The target is a YchJ family protein from Catenovulum sediminis.

Target sequence: MENCPCCSGLKFKDCCADKISRKNPAQTPLELMRARYSAYAVKDIDFLVFSQDSRTHSGNIRQEIVDFANAVKFIKLEIHNHQHDNETQGHVNFSAYYASNGQIHRLTENSQFIFKDGEWFYLSGDTDFSTLKINRNETCPCGSGKKFKRCCANK

Starting nanobody, numbered sequentially like the target: QVQLQESGGGLVQAGGSLRLSCAASGSEFIIVRMGWYRQAPGKLRELVAAISLFGTTDYADSVKGRFTISRDNAKNTVYLQMNSLKAEDTAVYYCNAAEMRLFQPRDYWGQGTQVTVSS

Structure prediction before any mutation:
């Protein structure tokens, strides 16, 4: 059994799998955010398109999601803050980390979520992006406990 | 807003070569995929070639072995080397770029450059 990509500490089958399949849909903005992150990691494009509110769909949303999911390898998710503004709106502030060509990139977003028709949907977010400088002998930021040179530096 | 500037199109005889280039500017994020699509009169726009930030390429079957895509990540510029051109390659070629955003990825499109292959 694999650990959930969303870094909750649970196995995927006990965390995001049922949210992505919608057998047990996300009941909070945080649960949906974790499920969407995990869906990027496992490349469940249908769930990602479905779970984004149509008001913020582009005409090319599926291809945009595919391009991003294929371009990066996700290594870590950090939740900074999450809250319900009211019964139908909420926010999650998080950072996603991914490896590419021996570098670690950090994407930080304050995401807005809306509840409608019994399910949560991603609406939009304010995003910031940076690339981290990591010494090869430093502990890898993915949380493996390995040095960077023996872990994500090879990705 | 990302702006895409294509260049390098034109008229060429069959069997000839052209090199297209497309520079992206105005991105506040990273461009994770760039590529070229083409549209002939009366046809749907179709993928020609794409290349990821990490060098992974995708080619239409009709251009494999004749076209080569490459990119300069420092300049956010993509190139399409088109060799052994055929009349069927005549089309408007559109640059495409995908900007990295985890939950709001965006595609951008150039205005297009005409490629005409004469016999």
């Amino acid at each position: 059994m694999e650990n959930c990509p969303c870094c909750s500490g649970l196995k995927f089958k006990d965390c995001c799998a049922d949210k992505i399949s919608r057998k047990n849909p996300a009941q909070t903005p945080l649960e949906l955010m974790r499920a969407r992150y995990s869906a990027y990691a496992v490349k469940d494009i249908d769930f990602l398109v479905f779970s984004q509110d149509s008001r913020t769909h582009s005409g090319n949303i599926r291809q945009e999601i595919v391009d991003f999911a294929n371009a990066v390898k996700f290594i870590k998710l950090e939740i900074h803050n999450h809250q319900h503004d009211n019964e139908t709106q909420g926010h999650v502030n998080f950072s996603a980390y991914y490896a590419s060509n021996g570098q670690i990139h950090r994407l930080t977003e304050n995401s807005q979520f809306i509840f409608k028709d019994g399910e949560w949907f991603y609406l939009s977010g304010d995003t910031d992006f940076s690339t981290l400088k990591i010494n090869r002998n430093e502990t890898c930021p993915c949380g493996s406990g390995k040095k960077f040179k023996r872990c994500c530096a090879n990705k | 807003q990302v702006q895409l500037q294509e260049s390098g199109g034109g008229l060429v005889q069959a069997g000839g070569s052209l090199r297209l280039s497309c520079a992206a500017s105005g991105s506040e994020f990273i461009i994770v995929r760039m590529g070229w699509y083409r549209q002939a009169p009366g046809k749907l726009r179709e993928l020609v070639a794409a290349i990821s930030l990490f060098g992974t390429t995708d080619y239409a079957d009709s251009v494999k072995g004749r076209f080569t895509i490459s990119r300069d990540n420092a300049k956010n510029t993509v190139y399409l080397q088109m060799n052994s051109l055929k009349a069927e390659d005549t089309a408007v070629y559109y640059c495409n770029a995908a900007e990295m955003r985890l939950f709001q990825p965006r595609d951008y499109w150039g205005q297009g450059t005409q490629v005409t292959v004469s016999s």

All structures and binding outcomes here come from computational prediction, not measurement.

## Design 1: position 102

For leucine 102 to glutamine, the predicted verdict on binding is unfavorable. In the starting design, which is the first reference, this CDR3 leucine lies among the target's Tyr40, Phe68, Phe74, Phe94 and Leu107, with its backbone hydrogen-bonded to Tyr40. The variant cannot be placed reliably, perhaps because a polar amide suits such hydrophobic surroundings poorly.

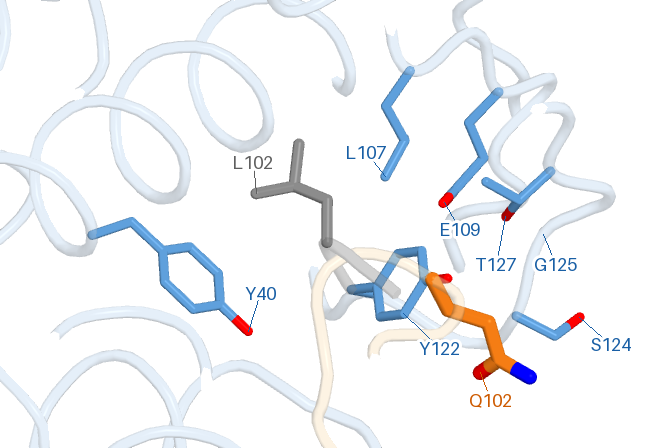
Leucine 102 to glutamine, overlaid on the earlier pose near target Tyr40 and Leu107, with the old side chain gray, the new one orange and target residues blue. Each close-up shows one of several predicted models, with close polar atoms joined by dashes; a bond that most other predictions lack is treated as absent in the text.

## Design 2: position 98

The alanine 98 to lysine variant is predicted to engage the target far more strongly than the reference. This CDR3 alanine only grazes the target's Asp67, whereas lysine reaches Glu64 on the same helix and forms a salt bridge. A long, positive side chain plausibly complements this acidic surface. The binder's Ile30 also shifts from target Phe129 to Phe68. This design becomes the reference.

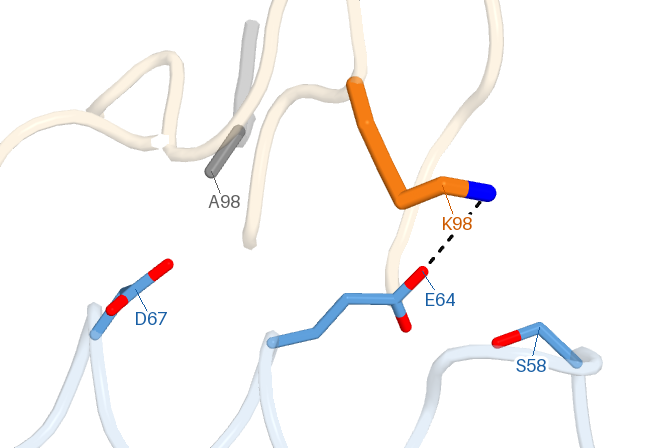
Alanine 98 to lysine, with target Ser58, Glu64 and Asp67.

## Design 3: positions 54 and 104

Against the reference, phenylalanine 54 to tyrosine with glutamine 104 to asparagine likely wins on predicted binding. In CDR2, Tyr54 still rests on the target's Asp67 and Asn70 but leaves Ala71. In CDR3, the shorter Asn104 keeps the hydrogen bond to the backbone of target Gly125 while giving up packing against Tyr122. Elsewhere, the binder's Arg33 gains a hydrogen bond to Asn60, and its Arg101 settles against Thr127. Neither replacement can be credited alone, and both are carried forward.

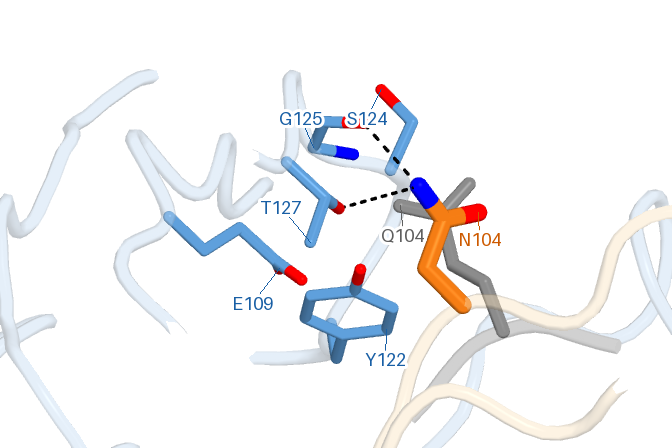
Glutamine 104 to asparagine, with target Glu109, Tyr122 and Gly125.

## Design 4: position 103

Carrying phenylalanine 103 to tyrosine, the binder is predicted to underperform the reference by a wide margin. This CDR3 ring sits between the target's helical Met33, Arg36, Tyr37 and Tyr40 and its strand residues Phe94 and Tyr122. Tyrosine trades packing against Tyr37 for a hydrogen bond to its backbone, and the binder's Met100 and Arg101 lose contacts. The pocket seems too closely fitted to take a hydroxyl without cost.

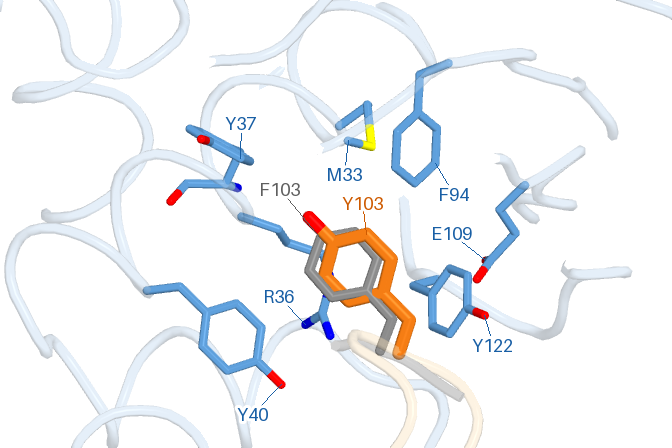
Phenylalanine 103 to tyrosine, with target Met33, Tyr37, Tyr40 and Phe94.

## Design 5: positions 30, 33 and 104

The variant combining isoleucine 30 to valine, arginine 33 to isoleucine and asparagine 104 to aspartate is expected to bind much more weakly than the reference. No dependable pose emerges. The replacements shorten a CDR1 side chain that touches target Phe68, remove the group that hydrogen-bonds to Asn60, and put a negative charge where an amide meets the Gly125 backbone. Any of these could be responsible.

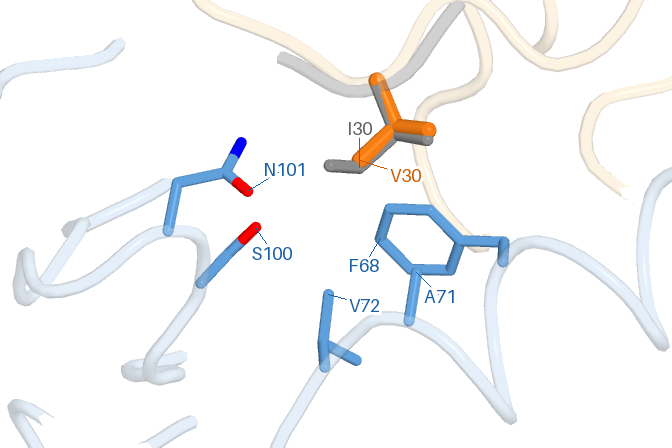
Isoleucine 30 to valine, overlaid on the earlier pose near target Phe68, Ala71 and Val72.

## Design 6: positions 29 and 30

Phenylalanine 29 to serine with isoleucine 30 to histidine is predicted to be strongly affinity-reducing. In the reference, Phe29 lies against the target's Leu107 and Phe129, and Ile30 against Phe68. The variant has no convincing placement, probably because polar side chains serve this hydrophobic patch poorly.

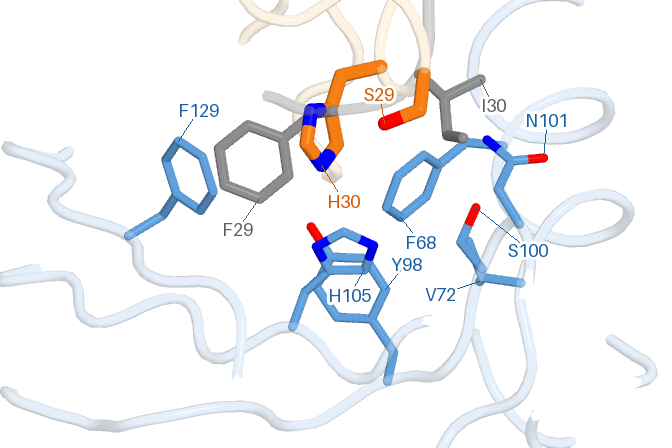
Phenylalanine 29 to serine and isoleucine 30 to histidine, overlaid on the earlier pose near target Phe68, Tyr98 and Phe129.

## Design 7: positions 29, 30 and 33

For phenylalanine 29 to tryptophan, isoleucine 30 to valine and arginine 33 to leucine, the computed verdict is strongly unfavorable. Again the pose is uncertain, so hydrophobic character alone appears insufficient in CDR1. Tryptophan may crowd the patch, but this design also shares with design 5 both Val30 and the loss of Arg33, leaving the cause unresolved.

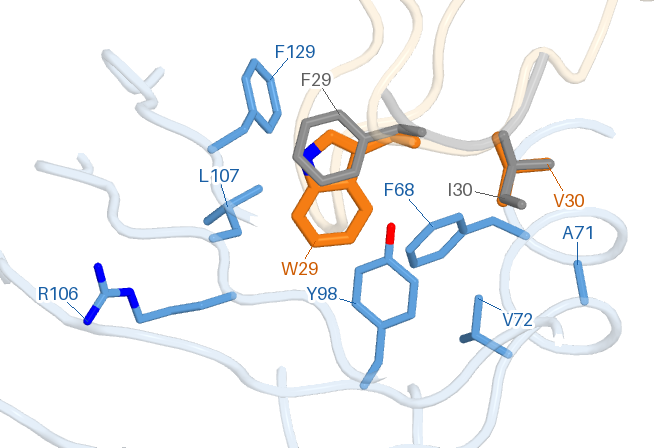
Phenylalanine 29 to tryptophan and isoleucine 30 to valine, with target Phe68, Leu107 and Phe129.

## Design 8: position 52

The serine 52 to alanine variant is predicted to engage the target about as strongly as the reference. Both residues merely brush the target's Gln63 and Asp67 from CDR2, suggesting that the hydroxyl contributes little. The binder's Tyr54 slips off Asn70 without evident cost, and the reference stands.

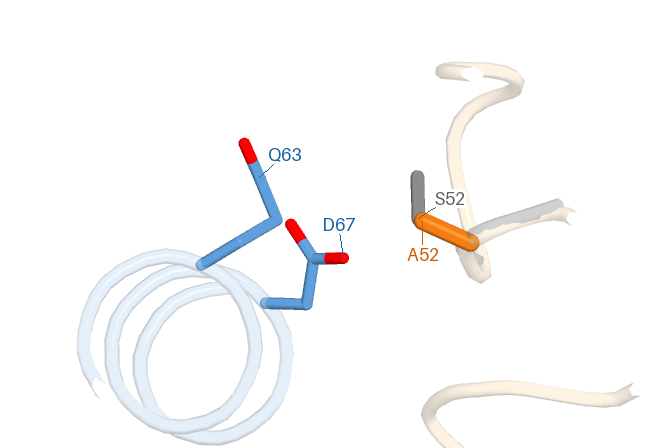
Serine 52 to alanine, with target Gln63 and Asp67.

## Design 9: positions 52 and 56

Against the reference, serine 52 to glycine with threonine 56 to serine likely ties on predicted binding. Gly52 stays at the fringe of target Asp67, and Ser56, like the threonine, scarcely meets Gln63. Trimming these peripheral side chains seems harmless, but neither replacement is kept.

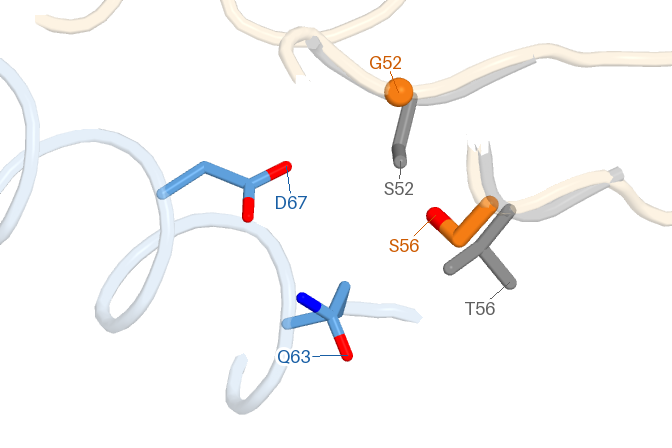
Serine 52 to glycine and threonine 56 to serine, with target Gln63 and Asp67.

## Design 10: position 103

With phenylalanine 103 to leucine, the binder falls far below the reference in modelled binding. Leucine retains the target's Met33, Phe94 and Tyr122 and picks up Glu109, but no longer reaches Arg36, Tyr37 or Tyr40. A smaller aliphatic side chain apparently leaves the helical side of the pocket unfilled.

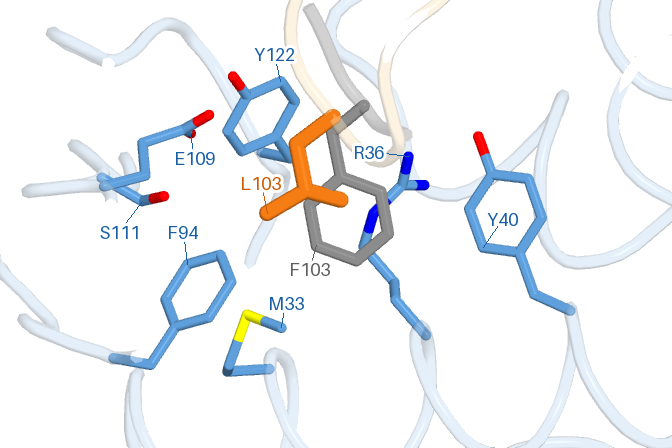
Phenylalanine 103 to leucine, with target Met33, Arg36, Tyr40 and Phe94.

## Design 11: position 102

The leucine 102 to valine variant is expected to show much weaker binding than the reference. Valine keeps the backbone hydrogen bond to target Tyr40 and touches Phe74 and Leu107, but loses packing against Tyr40, Phe68 and Phe94. Taken with the glutamine result, this suggests that the site needs reach as well as hydrophobicity.

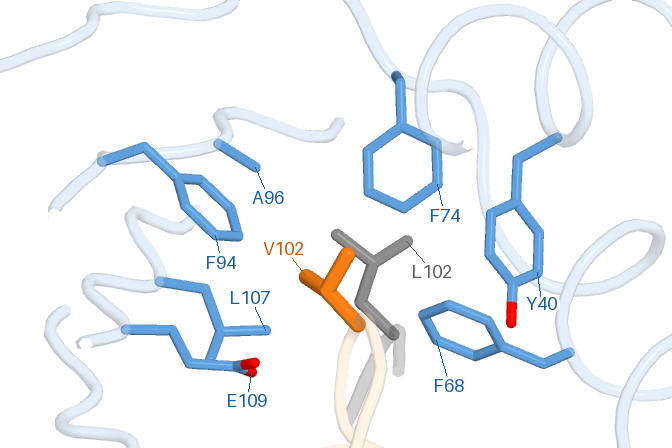
Leucine 102 to valine, with target Tyr40, Phe68, Phe74 and Phe94.

## Design 12: position 52

Serine 52 to asparagine is computed to reduce affinity sharply. Asparagine itself hardly contacts the target, but the neighboring binder residue Leu53 loses its packing and backbone hydrogen bond with Asp67, and Tyr54 leaves Asn70. Since alanine and glycine are tolerated, the larger side chain probably displaces CDR2 from the helix.

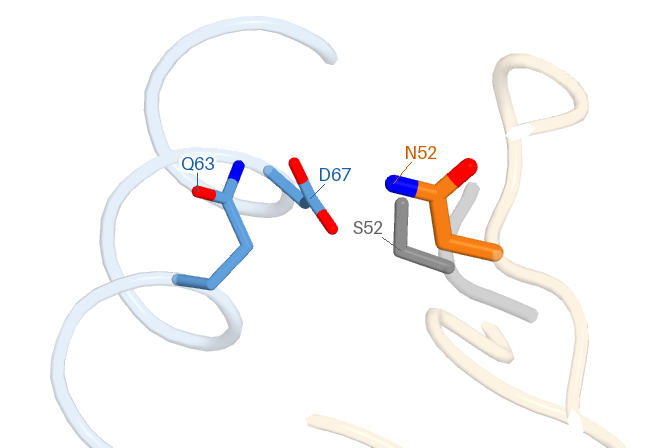
Serine 52 to asparagine, with target Gln63 and Asp67.

## Design 13: positions 28, 102 and 105

For glutamate 28 to isoleucine, leucine 102 to methionine and proline 105 to serine, the predicted verdict is favorable. Met102 keeps the target's Phe74 and Phe94 and reaches Tyr37, while releasing Tyr40 and Phe68. Ile28 touches Phe129 more lightly than glutamate does, and neither residue at 105 makes a lasting contact. The binder's Phe29 gains Phe68 and Val72, and its Arg101 hydrogen-bonds to the Thr127 backbone. A long, flexible, nonpolar methionine plausibly suits the site, though its contribution is not isolated. All three replacements enter the reference.

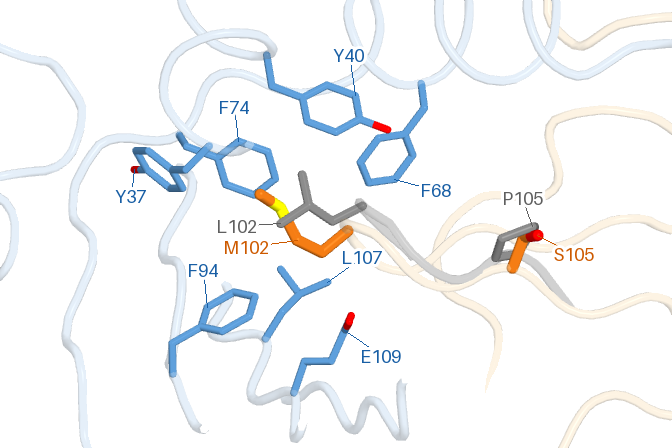
Leucine 102 to methionine and proline 105 to serine, with target Tyr37, Tyr40, Phe74 and Phe94.

## Design 14: positions 100 and 103

The variant with methionine 100 to leucine and phenylalanine 103 to tryptophan is predicted to engage the target less strongly than the reference. In CDR3, Leu100 keeps target Glu64 and Phe68 but loses Ile65. Trp103 hydrogen-bonds to Glu109 yet, like tyrosine and leucine before it, does not pack against Tyr37. The binder's Arg106 also loses its salt bridge to Asp126. A poorer fit at either replaced position could explain the decline.

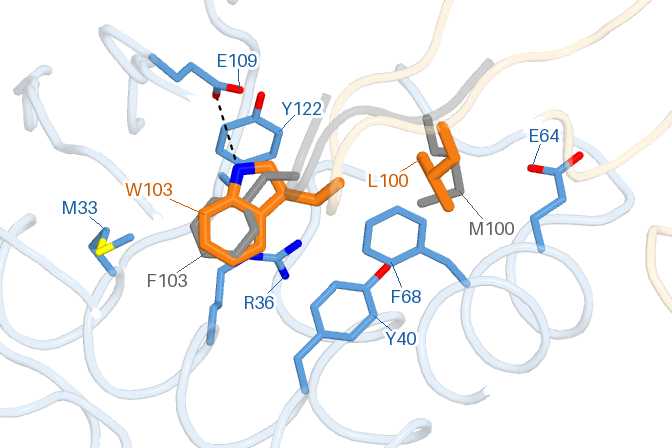
Methionine 100 to leucine and phenylalanine 103 to tryptophan, with target Tyr40, Glu64, Phe68 and Glu109.

## Design 15: positions 98 and 100

Against the reference, lysine 98 to arginine with methionine 100 to lysine likely ties on predicted binding. Arg98 forms a salt bridge with target Glu64, which Lys98 only packs against in the current reference. Lys100 preserves the contacts with Glu64, Ile65 and Phe68, presumably through its long aliphatic stem. The binder's Arg106 loses its salt bridge to Asp126, perhaps offsetting any gain, and the reference is retained.

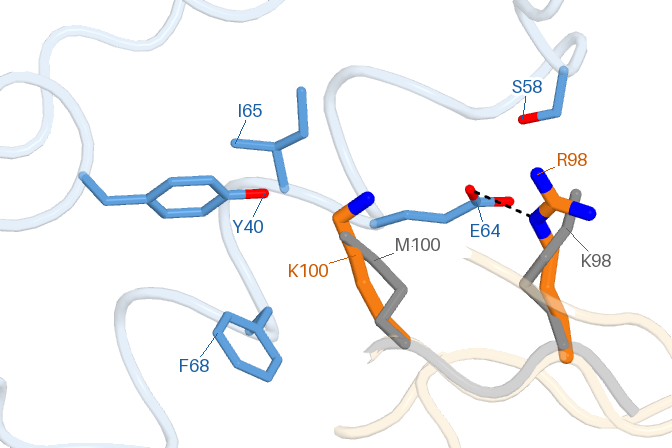
Lysine 98 to arginine and methionine 100 to lysine, with target Glu64, Ile65 and Phe68.

## Design 16: position 101

Carrying arginine 101 to lysine, the binder roughly matches the reference in predicted binding. Lysine likewise lies along the target's Thr127 and Phe129 and hydrogen-bonds to the Thr127 backbone, although the bond from its own backbone is lost. Either long, basic side chain seems adequate at this CDR3 position, and arginine stays.

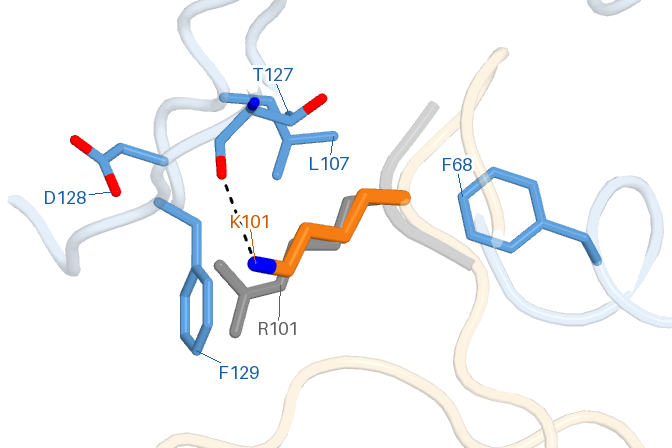
Arginine 101 to lysine, with target Thr127, Asp128 and Phe129.

## What the predictions favor

Design 13 is the best overall, with a confidently modelled interface and far stronger predicted binding than the start. It carries Ile28, Tyr54, Lys98, Met102, Asn104 and Ser105.

Its sequence is: QVQLQESGGGLVQAGGSLRLSCAASGSIFIIVRMGWYRQAPGKLRELVAAISLYGTTDYADSVKGRFTISRDNAKNTVYLQMNSLKAEDTAVYYCNAKEMRMFNSRDYWGQGTQVTVSS

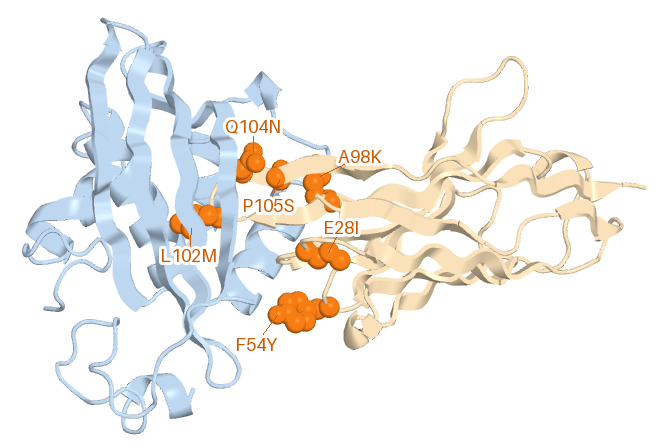
The final complex, with the target pale blue, the binder pale orange and side chains that differ from the start as orange spheres.

The predictions favor a binder that fills the target's aromatic pocket from CDR3. Position 103 does best with phenylalanine, spanning target Tyr37, Tyr40, Phe94 and Tyr122, and position 102 with a long nonpolar residue such as leucine or methionine. The target's Glu64 favors a long, positive side chain at 98, the clearest single gain. Long side chains at 100 and 101 cover Ile65, Phe68 and Thr127, while an amide at 104 meets the Gly125 backbone. In CDR1, Phe29 and Ile30 on the hydrophobic patch and Arg33 at target Asn60 are best retained, although they are tested only in combination.

Position 52 should stay small, leaving CDR2 free to rest on target Asp67. The predictions disfavor a shortened or polar side chain at 102, and a hydroxylated or smaller one at 103, where a new hydrogen bond does not appear to repay lost packing.